# Editing a minibinder against a Braconidae acylphosphatase

The target is acylphosphatase from Braconidae.

Target sequence: MQNNIGLDFEVFGRVQGVFFRKYTQKKAEELFIKGWCMNTKEGSVVGRLEGDKQKIEEMKEWLRVTGSPQSSIVDVKFKNEQIIDKINYPNFAIKK

Starting binder sequence: SIDKYEFAARVGIKLQEKLKKEGVKLPDADAEDLLEKAVKEEYKENGSPDIDVAIFKENLMKNKSLSDPEYIDIIEKALEEAVKEAQ

The predicted pose of the binder on its target:
């Protein structure tokens, strides 16, 4: 009940130009996860996830092995994973 | 039946390959943004997650940013290849 998790992520591979951010947003919404994602100039996708611990684990697995249908995920890194007292975002946003 | 965003991504991959090969850059627009606009317009028309390729092509070709015949030819070829791969 009290296990909200926050973390940062970066996904590497063919993850730009394949609607990866859009599918990430849809998946996050399904899991009631808040935060954001955006494309980097280096060709990766970075972002922030905040949500229920169980749902966060599901999201991490999706980012590791699934992604958007046309994506090809080479690696994913998670950073700054910690328990948080409150969710700091009203939705999951795609940043430009 | 293929999801609208899945098909658009296939087109996008082919489009980017052809633009790079031709040394051509789209004016003022990310290819993903142009393709998504066509997807959203089609969704407004039929409310389905599945692609209707004819409607998608019509909506994509209406985009005034793509009025140059060179872009139209490259886009049509990318669409044809994406359709062939989907079969």
């Amino acid at each position: 009940m009290q296990n909200n998790i926050g973390l940062d992520f970066e996904v590497f591979g063919r993850v730009q130009g394949v609607f990866f951010r859009k599918y990430t947003q849809k998946k996050a919404e399904e899991l009631f996860i808040k935060g954001w994602c955006m494309n980097t100039k280096e060709g990766s996708v970075v972002g922030r996830l905040e949500g229920d611990k169980q749902k966060i684990e599901e999201m991490k697995e999706w980012l590791r092995v699934t992604g958007s249908p046309q994506s090809s995920i080479v690696d994913v890194k998670f950073k700054n994973e910690q328990i948080i007292d409150k969710i700091n975002y009203p939705n999951f946003a795609i940043k430009k | 039946s293929i999801d609208k965003y899945e098909f658009a991504a296939r087109v996008g991959i082919k489009l980017q390959e052809k633009l790079k090969k031709e040394g051509v850059k789209l004016p003022d627009a990310d290819a993903e943004d142009l393709l998504e606009k066509a997807v959203k317009e089609e969704y407004k028309e039929n409310g389905s997650p599945d692609i209707d390729v004819a409607i998608f092509k019509e909506n994509l070709m209406k985009n005034k940013s793509l009025s140059d015949p060179e872009y139209i030819d490259i886009i049509e070829k990318a669409l044809e290849e994406a359709v062939k791969e989907a079969q």

All structures and binding effects described here come from computation, and none is an experimental measurement.

## 1. K44A

Q: What does K44A, in a binder loop, do to the starting design?

A: It is predicted to be neutral, so the starting design remains the current lead. Neither lysine nor alanine holds a contact with the target. Elsewhere, binder D30 gains a salt bridge to target R21 while binder D3 loses its hydrogen bond to target Y23, changes that may offset each other.

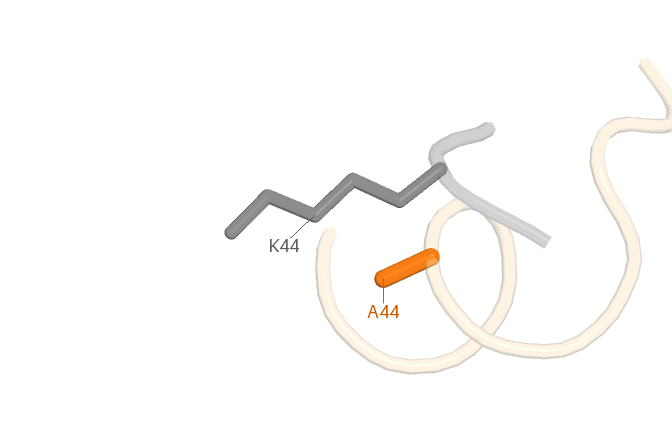
Binder edit K44A, with the old side chain gray and the new one orange; target residues are blue in close-ups, but none is near enough to appear here. Throughout, dashed lines are the polar contacts of just the one model drawn; the text goes by what most predictions agree on, which may be fewer bonds.

## 2. Y5H/I13F/E32M/E36V

Q: How does Y5H/I13F/E32M/E36V, spanning the binder's first two helices, fare?

A: It is a far poorer predicted binder and is dropped. In the current lead, Y5 lies against target F19, K22 and Y23, I13 against V18, and E36 against F19. Binder E32 hydrogen-bonds to the backbone of target G17 and F19 and forms a salt bridge with R21.

The variant cannot be placed reliably on the target. Methionine cannot reproduce the polar bonds of E32, a plausible cause, but any of the four edits could contribute.

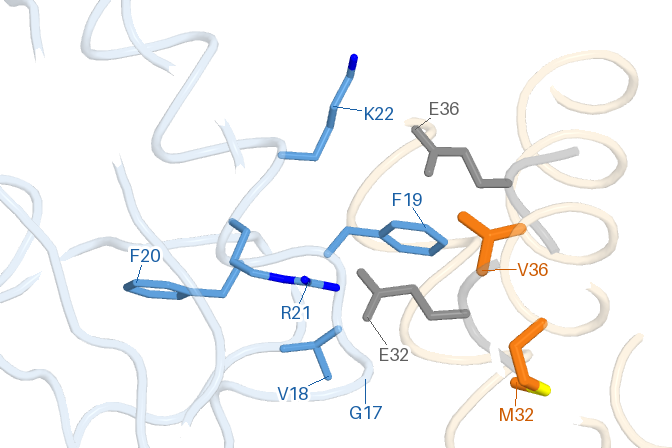
E32M and E36V near target G17, V18, F19, F20, R21 and K22, with the variant laid onto the earlier design's pose.

## 3. E6M/E36W

Q: What happens with E6M/E36W, one edit in each of those helices?

A: The result is a large predicted loss, and the pair is discarded. Binder E6 had rested against target P69, and E36 against F19, but the variant has no dependable bound position. Hydrophobic side chains might seem suited to those neighbors. However, the pair removes two acids facing a site rich in lysine and arginine, and tryptophan may be too bulky.

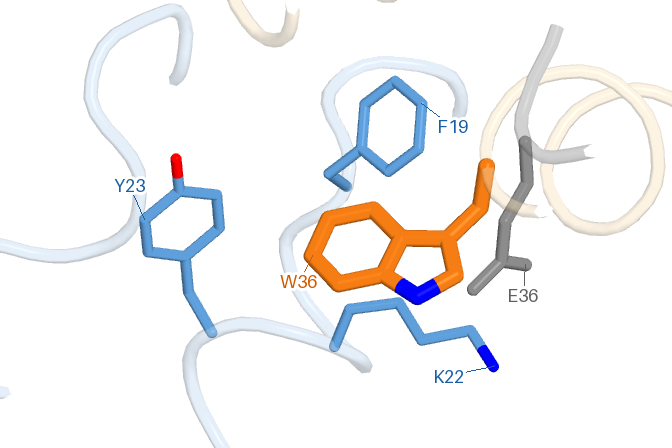
E36W beside target F19, K22 and Y23.

## 4. E36D

Q: What about E36D, which shortens the acid in helix 2?

A: Predicted affinity is essentially unchanged, and the current lead stays. Aspartate meets target F19 as glutamate did and keeps the negative charge, so the exact length of this acid appears to matter little here.

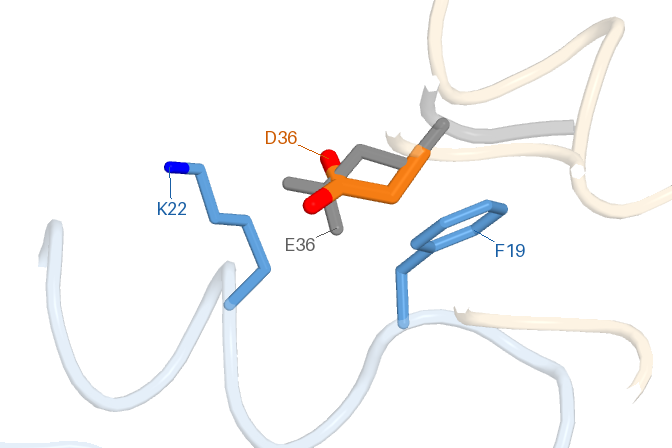
E36D beside target F19 and K22.

## 5. L66K/E70K

Q: What comes of L66K/E70K, which puts lysines in a binder loop and helix 4?

A: This variant is a better predicted binder and becomes the current lead. Neither position engages the target before or after, although binder D28 now lies against target Q16. The benefit may be indirect, through the binder's fold or positioning, and cannot be assigned to either lysine alone.

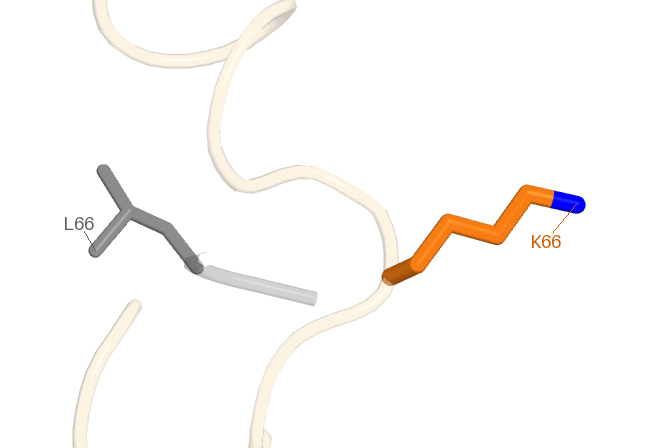
L66K, with the old binder laid onto the new pose and no target residue close enough to draw.

## 6. E42M

Q: How does E42M, in a binder loop, compare with the current lead?

A: It brings a predicted gain and is carried forward. Methionine, like the glutamate before it, makes no lasting target contact. Elsewhere, binder D3 gains a salt bridge to target K26 and E6 gains a backbone hydrogen bond with target Y23, while binder A9 loses contact with F19. This suggests a small shift in how helix 1 sits on the target.

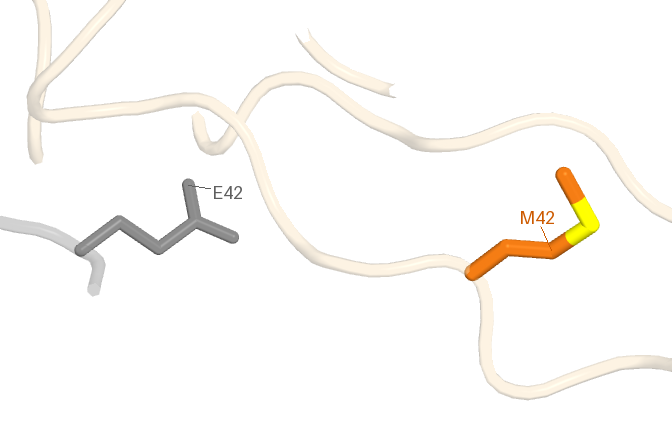
E42M, with the old binder laid onto the new pose and no target residue within drawing range.

## 7. S67V

Q: What is the effect of S67V, in another loop position?

A: It is expected neither to help nor to hurt, and is not kept. Neither the polar serine nor the hydrophobic valine engages the target, which fits the lack of change.

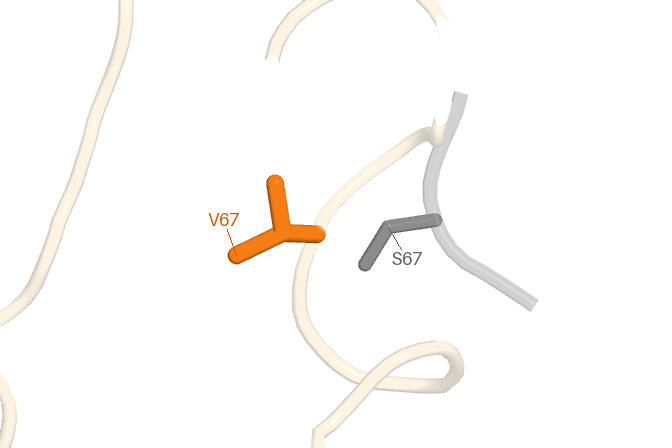
S67V, with no target residue near enough to show.

## 8. V83I

Q: Where does V83I, in helix 4, leave the design?

A: Predicted affinity stays about level, so the current lead stands. Isoleucine adds one carbon to a similar branched side chain, and neither residue is part of the interface.

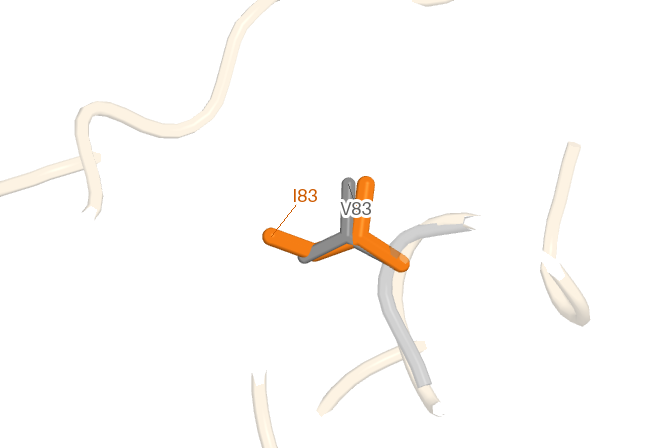
V83I, with no target residue close enough to appear.

## 9. E6R/A8T/I13Y/L35G

Q: How does E6R/A8T/I13Y/L35G, in helices 1 and 2, perform?

A: It is predicted to be strongly deleterious and is set aside. In the current lead, E6 contacts target Y23 and P69, A8 meets F19, I13 meets V18 and Q70, and L35 grazes F19. The variant's placement is too uncertain to assign new contacts.

Arginine reverses a charge, threonine and tyrosine add bulk, and glycine tends to destabilize helices. Any of these could be responsible.

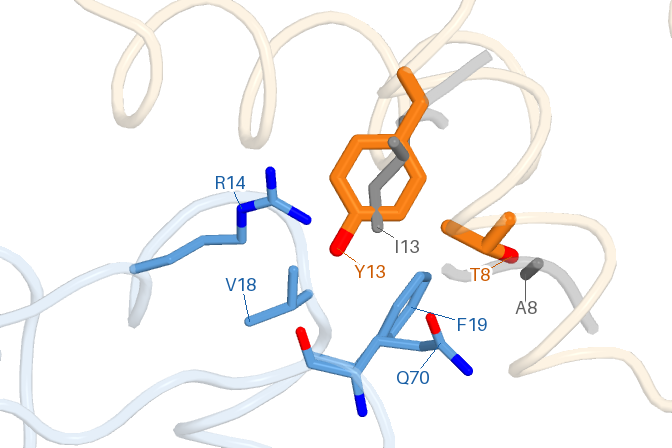
I13Y and A8T near target R14, V18, F19 and Q70, with the variant laid onto the earlier design's pose.

## 10. K37V

Q: What follows from K37V, in helix 2?

A: Predicted affinity is much lower, and K37 is retained. Neither side chain holds a target contact. Even so, two salt bridges disappear, binder D3 to target K26 and binder E36 to target K22, while binder L35 moves against F19. Valine suits helices less well than lysine and might disturb this one, though the contacts alone do not establish the cause.

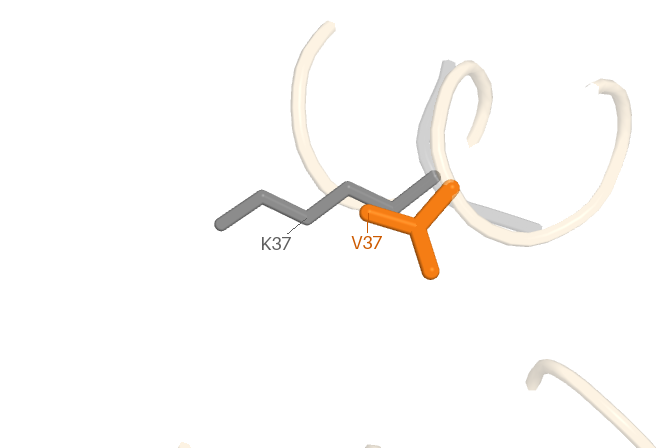
K37V, with no target residue near enough to draw.

## 11. D3K/A8L/A29G/L35M

Q: What does D3K/A8L/A29G/L35M do across the binder's opening loop and first two helices?

A: The combination is expected to hurt and is not adopted. D3 had a hydrogen bond to target Y23 and a salt bridge to K26. K3 makes neither, and binder I2 contacts both residues instead.

Binder L8 keeps the F19 contact and M35 makes a fuller one, but E36 loses its own, and D28 leaves target Q16. Position 29 trades a marginal contact with target N39 for one with R21. Reversing the charge beside K26 is a plausible cost, though it is not tested alone.

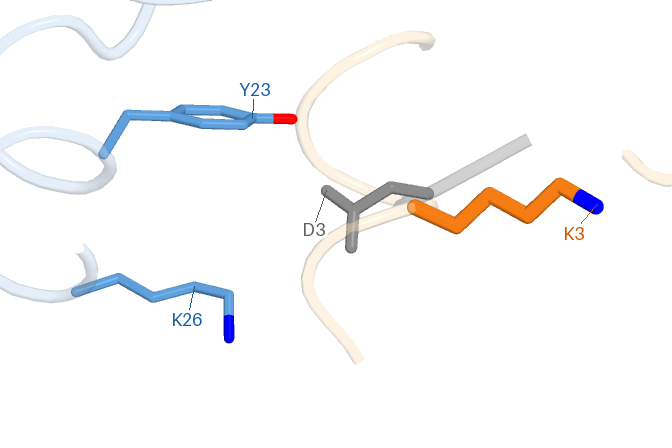
D3K beside target Y23 and K26.

## 12. K44A/P49F/K64P/A86V

Q: What is the result of K44A/P49F/K64P/A86V, spread over two binder loops, a strand and helix 4?

A: The set is predicted to be beneficial, and all four edits enter the current lead. None of these positions has a sustained target contact before or after. Yet binder E6 gains a hydrogen bond to target Q70, A9 regains F19, and D33 gains a salt bridge to R21.

The edits may help the fold present its binding helices. K44A alone was predicted to be neutral in the starting design, which hints that the others matter without singling one out.

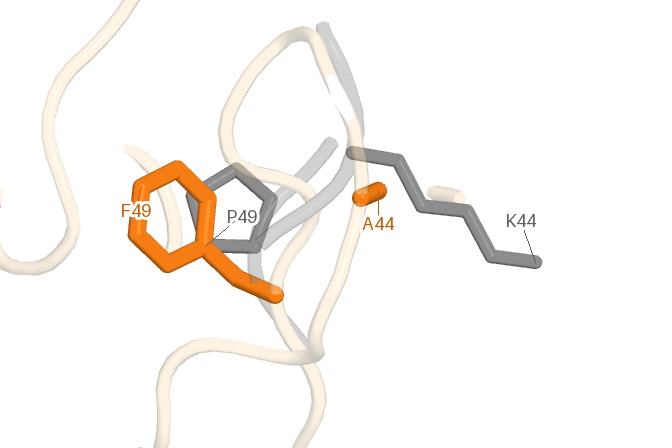
K44A and P49F, with no target residue close enough to show.

## 13. D3E/R10A/D28Q/A29L

Q: How does the binder respond to D3E/R10A/D28Q/A29L, in its opening loop and first two helices?

A: It becomes a much poorer predicted binder, so these edits are dropped. E3 only brushes target Y23 and lacks both polar bonds of D3, with binder I2 again moving onto Y23 and K26. Contacts fade between position 10 and target Q70, and between position 28 and target Q16 and G17. L29 only skims target R21 and N39.

Binder E6 and D33 also lose their newly gained bonds. The loss may reflect this widespread loosening, and no single edit can be blamed.

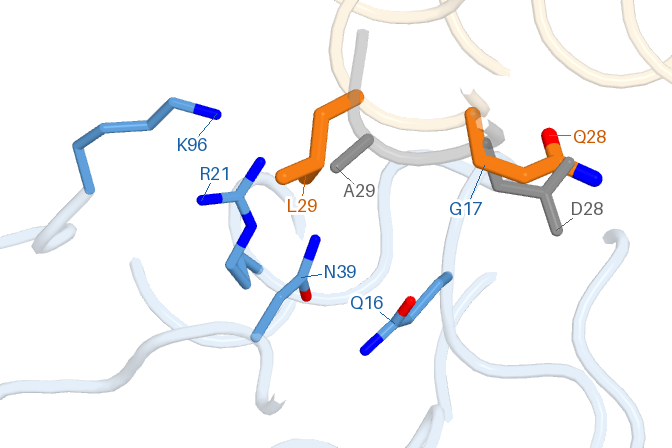
D28Q and A29L near target Q16, G17, R21, N39 and K96.

## 14. D28K

Q: What does the charge reversal D28K do in helix 2?

A: It yields no clear predicted gain or loss and is not kept. Aspartate lay against target Q16 and G17, while lysine keeps only Q16. D28 had no salt bridge to lose, which may explain the tolerance.

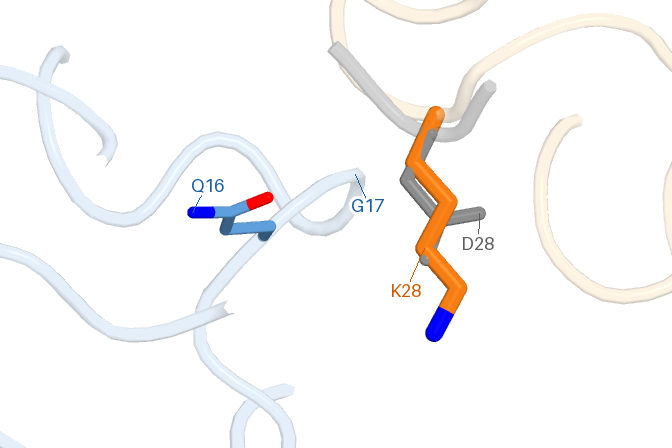
D28K beside target Q16 and G17.

## 15. A9E/I13R

Q: How does A9E/I13R, which adds two charged residues to helix 1, turn out?

A: It is expected to hurt badly, and the current lead stands. E9 keeps alanine's contacts with target V18, F19 and Q70, but brings a charge into a largely nonpolar spot. R13 gives up isoleucine's contacts with V18 and Q70 and sits near the like-charged target R14. Binder R10 and D28 lose their contacts too. Both partial charge burial and repulsion could contribute.

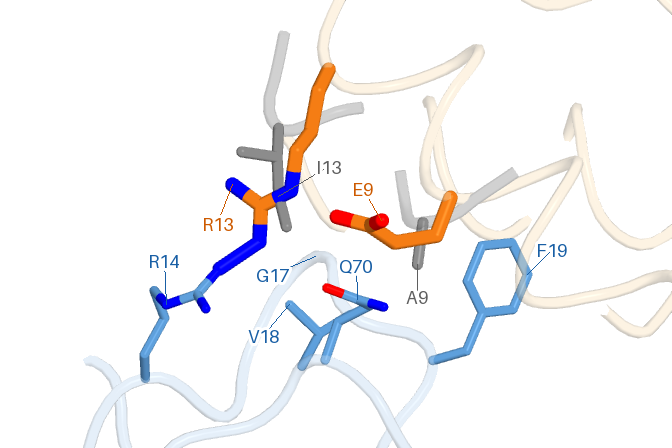
A9E and I13R near target R14, G17, V18, F19 and Q70.

## 16. E36Y

Q: What happens when E36Y places an aromatic ring in helix 2?

A: Predicted affinity is far lower, and E36 stays. Tyrosine still meets target F19 but cannot form the salt bridge to K22, and binder D28 loses contact with target G17. Since E36D was predicted to be neutral earlier, this position seems to prefer a compact acid to a bulky ring.

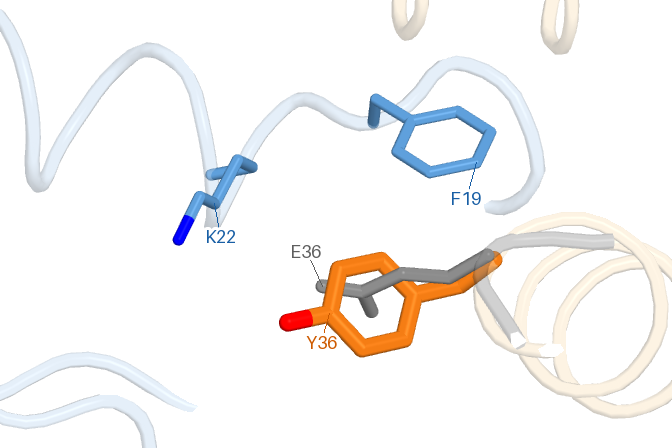
E36Y beside target F19 and K22.

## What the predictions favor

The best design overall comes from variant 12 and carries E42M/K44A/P49F/K64P/L66K/E70K/A86V. It is a far better predicted binder than the start, with a confidently modelled interface.

Final binder sequence: SIDKYEFAARVGIKLQEKLKKEGVKLPDADAEDLLEKAVKEMYAENGSFDIDVAIFKENLMKNPSKSDPKYIDIIEKALEEAVKEVQ

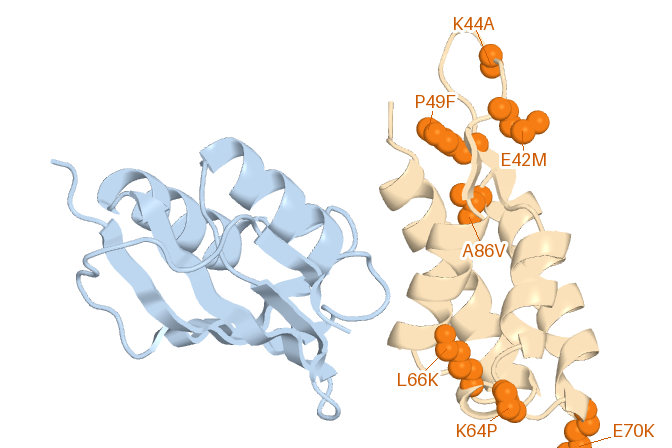
The whole final complex, with the target pale blue, the binder pale orange and side chains that differ from the start as orange spheres.

Every retained edit lies outside the interface, so the predictions favor preserving the binding face and adjusting the fold behind it. That face centers on target V18 and F19, met by the binder's aromatic Y5, small A8 and A9, and hydrophobic I13. Binder E6 and R10 add contacts with target Q70.

Around this center, the predictions favor acids facing the target's positive charges: binder D3 to K26, E36 to K22, D33 to R21 and K96, and E32 to R21, with E32 also bonding to the backbone of target G17 and F19. Binder position 28 tolerates either aspartate or lysine.

The clearest things to avoid are tyrosine at binder position 36 and valine at 37, each a large predicted loss by itself. Charged residues at 9 and 13, and replacing D3, E6 or E32, also look unfavorable, though that evidence comes only from combined edits.